The target was a GntR-family regulatory protein from Actinomycetes, or possibly one domain of it. Its site comprised a helical surface bearing several arginines, with neighbouring loops and a short strand.

Target sequence: MPAFDPDPNLPGYTYLRFADYLTAEIDAGRLRAGSRLAGEQELAQVHGVSLGTVRRAMVVLRERGLVATWPSKGSFVAGEAAPPAGAGADGEGDEQP

Starting antibody Fv: VH: EVQLVESGGGLVQPGGSLRLSCAASGFTFSKHEMNWVRQAPGKGLEWVSYINHYTNITYYADSVKGRFTISRDNAKNSLYLQMNSLRAEDTAVYYCARGIEYDPESDASNAFAYWGQGTLVTVSS VL: DIVMTQSPLSLPVTPGEPASISCRSSQSFEDDDGVSMLDWYLQKPGQSPQLLIYLTSNRASGVPDRFSGSGSGTDFTLKISRVEAEDVGVYYCMQSAGPPTFGQGTRLEIK

Structure prediction before any mutation:
Amino acid sequence: MPAFDPDPNLPGYTYLRFADYLTAEIDAGRLRAGSRLAGEQELAQVHGVSLGTVRRAMVVLRERGLVATWPSKGSFVAGEAAPPAGAGADGEGDEQP
Amino acid sequence: EVQLVESGGGLVQPGGSLRLSCAASGFTFSKHEMNWVRQAPGKGLEWVSYINHYTNITYYADSVKGRFTISRDNAKNSLYLQMNSLRAEDTAVYYCARGIEYDPESDASNAFAYWGQGTLVTVSS
Amino acid sequence: DIVMTQSPLSLPVTPGEPASISCRSSQSFEDDDGVSMLDWYLQKPGQSPQLLIYLTSNRASGVPDRFSGSGSGTDFTLKISRVEAEDVGVYYCMQSAGPPTFGQGTRLEIK
Repeated sequence: MPAFDPDPNLPGYTYLRFADYLTAEIDAGRLRAGSRLAGEQELAQVHGVSLGTVRRAMVVLRERGLVATWPSKGSFVAGEAAPPAGAGADGEGDEQP
Repeated sequence: EVQLVESGGGLVQPGGSLRLSCAASGFTFSKHEMNWVRQAPGKGLEWVSYINHYTNITYYADSVKGRFTISRDNAKNSLYLQMNSLRAEDTAVYYCARGIEYDPESDASNAFAYWGQGTLVTVSS
Repeated sequence: DIVMTQSPLSLPVTPGEPASISCRSSQSFEDDDGVSMLDWYLQKPGQSPQLLIYLTSNRASGVPDRFSGSGSGTDFTLKISRVEAEDVGVYYCMQSAGPPTFGQGTRLEIK
């Protein structure tokens, strides 16, 4: 897994560079669909970024449809189950564990 | 223009249930995360619940967890809040809210740029 | 949860004078570029909240430039350079880095 460079003096917003880094790892298959991401604090420590950066990056990844978060279970790389149906799909998506 | 219109508020007894609706227009509803925020009379704002735009992933404030269920119907451009086991402290104006227009180049934000007019829920015997 | 504390809770202001509202968080949520997901809302009497400032210092569309936001770490400020009658209402800060939490509100009044 290539390392993320957290240097805040590099061009671009750190949170966006981190989101792009994680997107590239997902696209390359190094973070596999359905796998669990590390918790926020672990991600911050492993990659040398602040917790705030991790949280902003997760906003981007959710907007891109690349991660999903279950309360108390963590964040998971998306890309397996079909999206929830419009009508009647109240939290019962086919992704249920 | 973005419009959000809540409905379904009313008077209900403690222990009762009520279902709120939010009709959305002026944007692609299925691409936006949605929230409920409430305000008790004479009090401040309290975030209640969130629903993801792509999956059925939901999150709730501790004060409503296990009693309230957020859901959406993308075909009808509608957001819902099912409220069960209602308590006096749930009395509030309930707003649906949408985030700021996302710019993928610069400004990831969770700020609530669009709010409905609110619907009043009164829980009283 | 991140607790947000506003001061003052009541702010009487003479028209044309500046006003300043403080918001403090129980912990930092600043990213590595110094940006915090800290937002400000105004609720005018009888109205829904409206977004004024997002990401600490960005004015939302249509918000006059007499409104400005600043802050770092746990300390944030909303300033109004010249208060007008239309600015009356309750101001709320909100953090949106985790599950959103609001300050208790600051009621701005013309004295």

All structures and outcomes here came from computation, and no affinity was measured. Numbering is sequential along each chain; antibody residues are marked VH or VL, and unmarked residues belong to the target.

At the start, an acidic VL loop met target T14, S50, T53 and R56, while VH reached Y15, V59, R62, E63 and the strand around W70. Each design was compared with the parent sequence, the best one up to that point.

The first design changed VH Y to D at position 50, VL E to G at position 30 and VL L to Y at position 55. Computed binding went down. VL E30 had hydrogen-bonded to S50 through its backbone, and the other two had only grazed the target. Glycine may have loosened the loop, but no reliable pose emerged to show it.

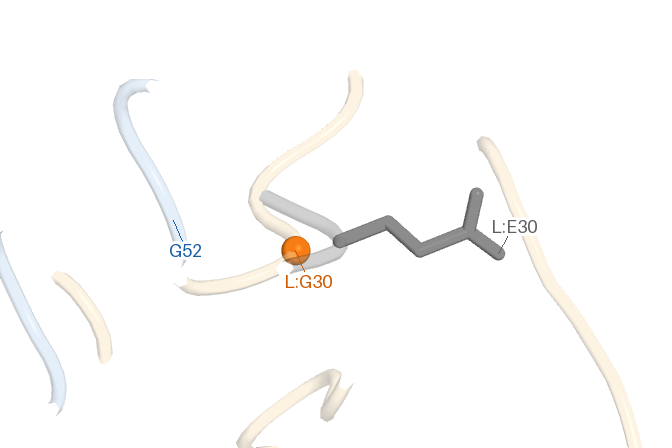
VL E to G at position 30 near target G52, with the old side chain gray, the new orange and the target blue. Throughout, dashed lines are the polar contacts of just the one model drawn; some don't hold up in repeat predictions, and the text doesn't count them.

The second design, VH D to L at position 107 with VL G to D at position 98, was more likely to bind, by the model. VH L107 packed against Y13, where the aspartate had only brushed Y15 and R56, and VL D98 approached R55. Either nonpolar packing or charge attraction could have helped. This became the parent sequence.

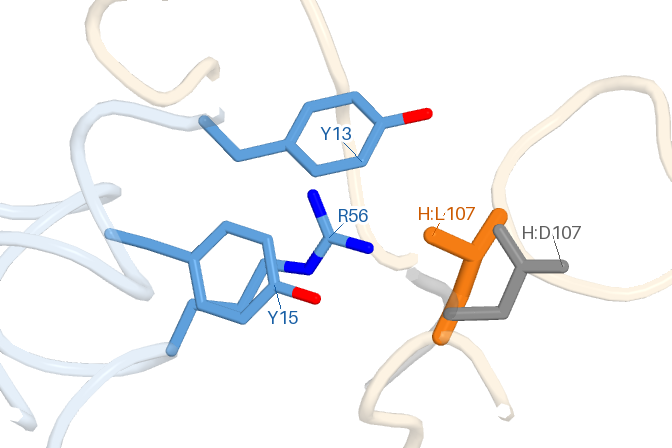
VH D to L at position 107, with target Y13, Y15 and R56.

Next came VH Y to F at position 59, VL D to T at position 31 and VL D to Y at position 98. Computed binding fell sharply, leaving no dependable pose. Phenylalanine lacked the hydroxyl with which VH Y59 had bonded to the W70 backbone, and threonine could not replace the salt bridge from VL D31 to R56. The charge near R55 also disappeared.

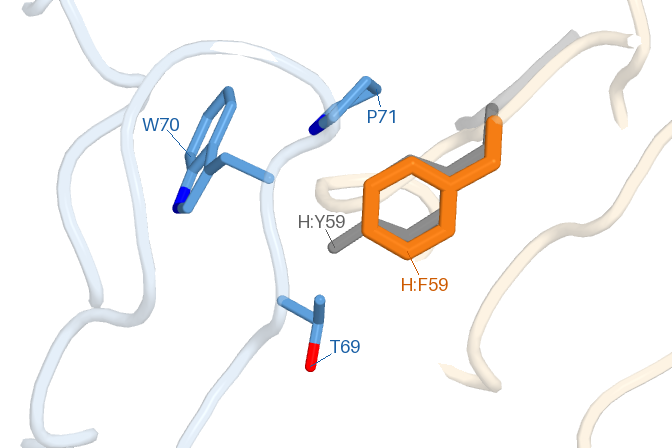
VH Y to F at position 59, with target T69, W70 and P71.

With VH Y to D at position 54 and VH N to Q at position 110, computed binding held about level. VH Q110 still lay against V59 but lacked the hydrogen bond to R62, and VH D54 found no stable partner. The pose shifted, trading the VH E33 salt bridge to R62 for packing by VH I57 and VH Y59, perhaps an even exchange. The parent sequence stayed.

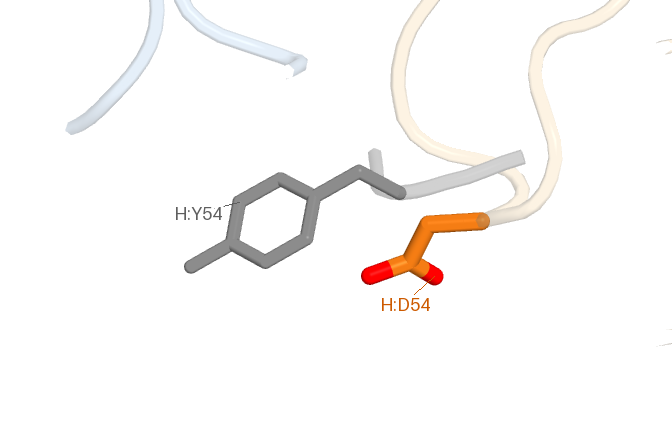
VH Y to D at position 54, with no target residue close enough to draw.

The fifth design combined VH A to E at position 108, VL V to G at position 35 and VL L to Y at position 55. By the model, it was far less likely to bind. VH A108 had nestled against Y15 and V59, its backbone bonded to Y15 and R56, and both VL residues had packed against R56. Crowding or lost packing was plausible, though the pose was unresolved.

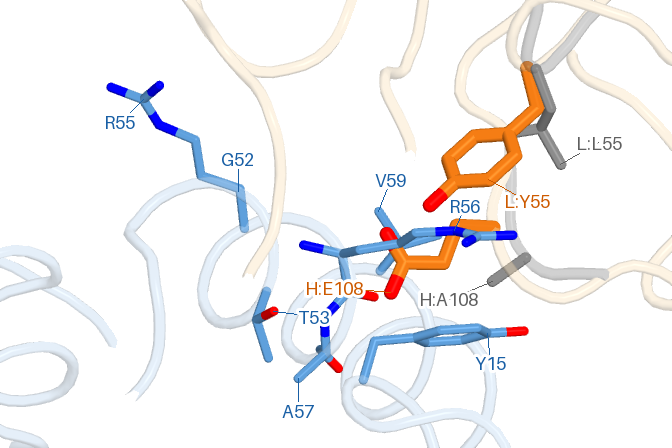
VH A to E at position 108 and VL L to Y at position 55, with target Y15, R56 and V59.

In VH, I to Y at position 57, T to Y at position 58 and S to V at position 109 accompanied VL D to Q at position 31. Computed binding dropped steeply, and the model could not place the antibody with confidence. Neutral glutamine gave up the R56 salt bridge, while tyrosine may have been too large where VH I57 had met A68 and W70.

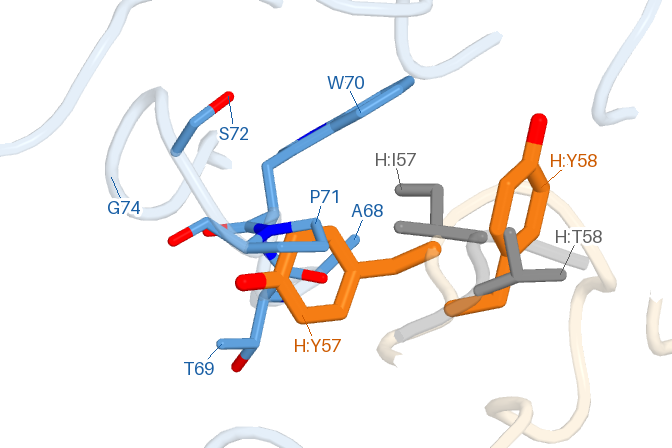
VH I to Y at position 57 and T to Y at position 58, with target A68, W70 and P71.

VH H to Y at position 53 with VH L to R at position 107 left computed binding essentially unchanged, and neither was kept. VH Y53 only skimmed the stretch from R62 to G65. VH R107 lost the Y13 packing and VH A108 its bond to Y15, suggesting that neither contact was indispensable.

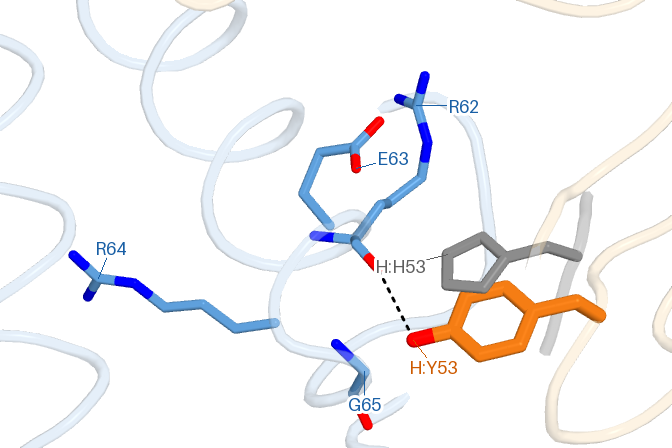
VH H to Y at position 53, with target R62 through G65.

The eighth design carried VH E to D at position 33, VH Y to S at position 102 and VL D to G at position 33. The model judged it much less likely to bind and offered no trustworthy pose. Each substitution shortened a contacting side chain, putting at risk, respectively, the R62 salt bridge, packing against E63 and hydrogen bonds to T14.

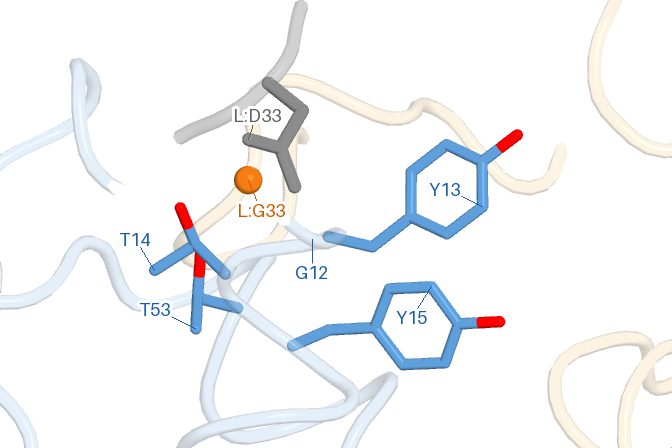
VL D to G at position 33, with target Y13, T14 and Y15.

Another design joined VH Y to I at position 54, VH I to L at position 57, VH A to Y at position 108 and VL V to N at position 35. Computed binding went far down, with no settled pose. As in the fifth design, the space around VH A108 may have been too tight, but both designs also replaced VL V35, which had rested on R56.

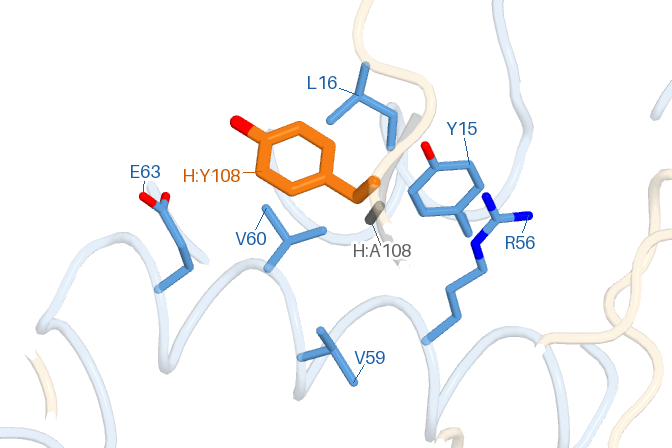
VH A to Y at position 108, with target Y15, R56 and V59.

The tenth design altered only VH: E to N at position 33, Y to R at position 54, T to D at position 58 and Y to F at position 102. Computed binding rose greatly. In a shifted pose, VH N33 and VH H53 hydrogen-bonded to E63, VH R54 bonded to its backbone, and VH F102 kept packing against it. VH D58 merely grazed P71. Removing an acid near E63 and supplying hydrogen-bond donors probably outweighed the lost R62 salt bridge. All four substitutions entered the parent sequence.

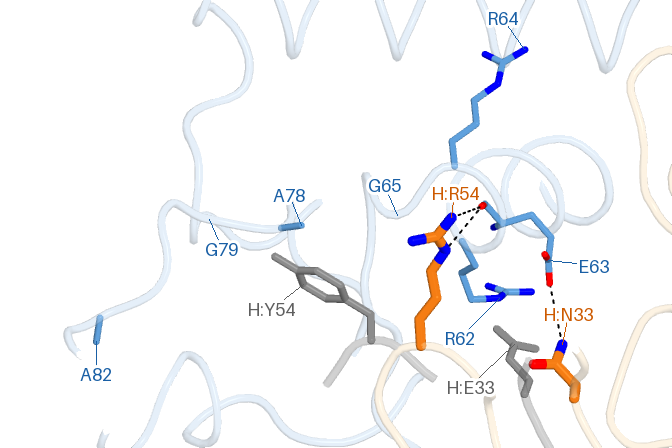
VH Y to R at position 54 and E to N at position 33, with target R62, E63 and G65.

VH Y to S at position 59, VH P to E at position 104 and VL P to I at position 99 together made the antibody more likely to bind, by the model. VH S59 kept the P71 contact without tyrosine's bond to the T69 backbone. The pose moved, bringing VH N52 and VH I57 against D94, while VH L107 exchanged Y13 packing for a backbone bond to Y15. Neither proline replacement made steady contact, so any contribution was presumably indirect. All three were carried forward.

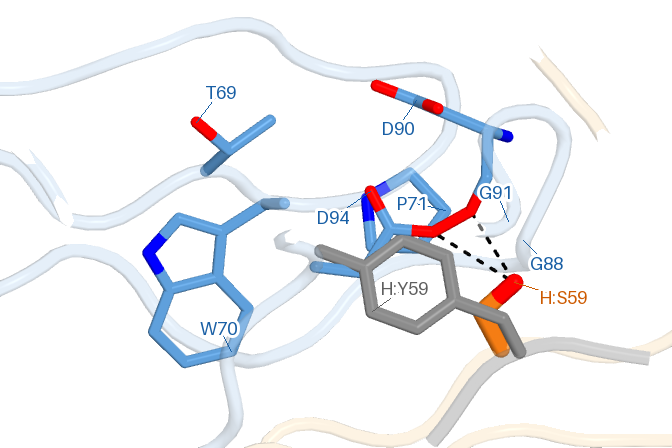
VH Y to S at position 59, with target T69, P71 and D94.

The twelfth design restored VH N to E at position 33, VH D to T at position 58, VH S to Y at position 59 and VL D to G at position 98. Computed binding went down markedly. The R62 salt bridge returned, but the pose shifted, and the bridge that VL D98 had by now formed with R55 vanished along with packing against D94. Pairing with R62 apparently could not compensate.

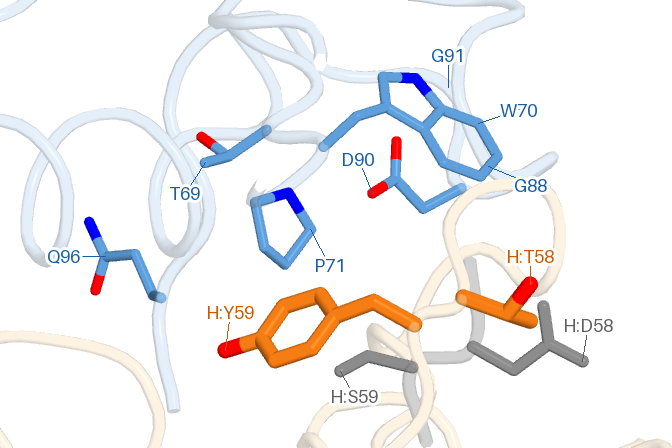
VH S to Y at position 59 and D to T at position 58, with target T69, W70 and P71.

A design with VH T to K at position 55, VH D to R at position 58, VH F to T at position 112 and VL D to N at position 31 was far less likely to bind, by the model. Of these positions, only VL D31 had made firm contact. Asparagine kept its size but not the charge that paired with R56, a likely cause, though no reliable pose supported it.

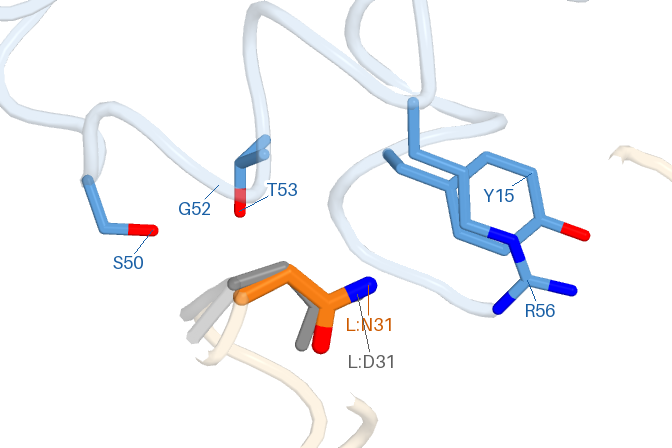
VL D to N at position 31, with target G52, T53 and R56.

Then came VH N to Y at position 52, VH D to T at position 58, VL D to H at position 32 and VL I to L at position 99. Computed binding plunged, and the pose became uncertain. VL D32 had formed a hydrogen-bond network with S50 and T53 that a bulkier histidine might not reproduce. Tyrosine could also have disturbed the VH N52 contacts with D94 and E95.

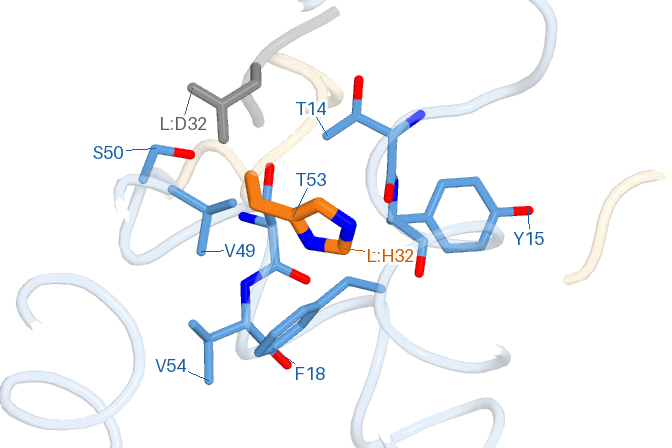
VL D to H at position 32, with target T14, S50 and T53.

After VH S to A at position 106 and VH F to V at position 112, computed binding was about the same. Contact with Y13 weakened, and VH V112, like its predecessor, had no steady target partner. Packing lost at D94 was perhaps offset by gains at E63 and T69. The parent sequence was retained.

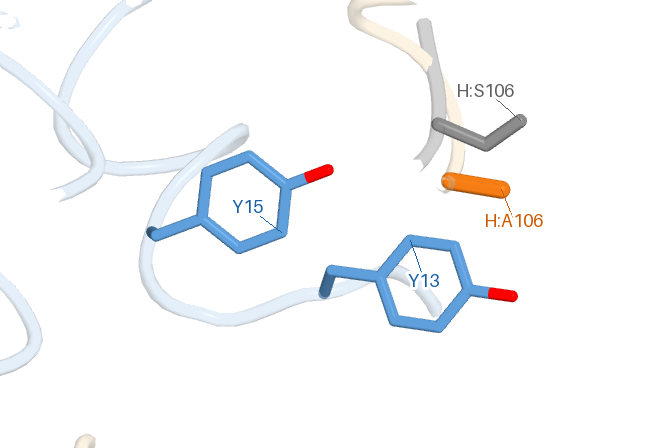
VH S to A at position 106, with target Y13 and Y15.

The eleventh design was the best overall, with a confidently predicted interface and computed binding far above the start. It carried VH N33, R54, D58, S59, F102, E104 and L107, and VL D98 and I99.

Final sequence: VH: EVQLVESGGGLVQPGGSLRLSCAASGFTFSKHNMNWVRQAPGKGLEWVSYINHRTNIDSYADSVKGRFTISRDNAKNSLYLQMNSLRAEDTAVYYCARGIEFDEESLASNAFAYWGQGTLVTVSS VL: DIVMTQSPLSLPVTPGEPASISCRSSQSFEDDDGVSMLDWYLQKPGQSPQLLIYLTSNRASGVPDRFSGSGSGTDFTLKISRVEAEDVGVYYCMQSADIPTFGQGTRLEIK

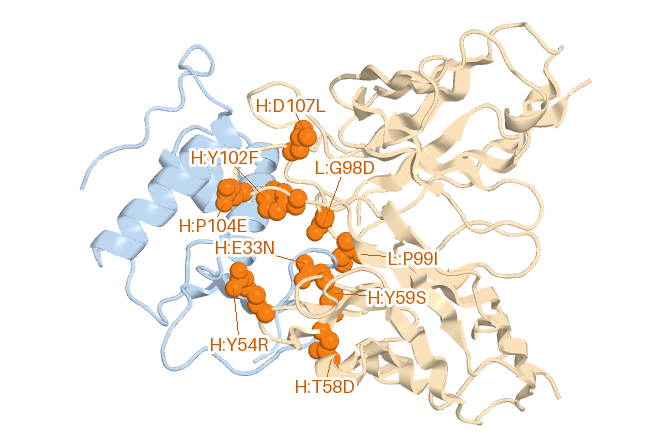
The final complex, with the target pale blue, the antibody pale orange and side chains that differ from the start as orange spheres.

Because substitutions always came in groups, the preferences at single positions remained inferences. The predictions favored short acidic side chains in VL: VL D31 against R56, VL D98 against R55, and VL D32 and VL D33 hydrogen-bonding around S50, T53 and T14. In VH, they favored donors facing E63 at positions 53 and 54, a neutral residue at 33, an aromatic ring at 102 and a small residue at 108 beside Y15, with VH I57 packing against W70. VH positions 106, 107 and 110 appeared more tolerant. The changes to avoid, by the model, were removing the VL aspartates, enlarging VH A108 while replacing VL V35, and returning an acid to VH position 33 near E63.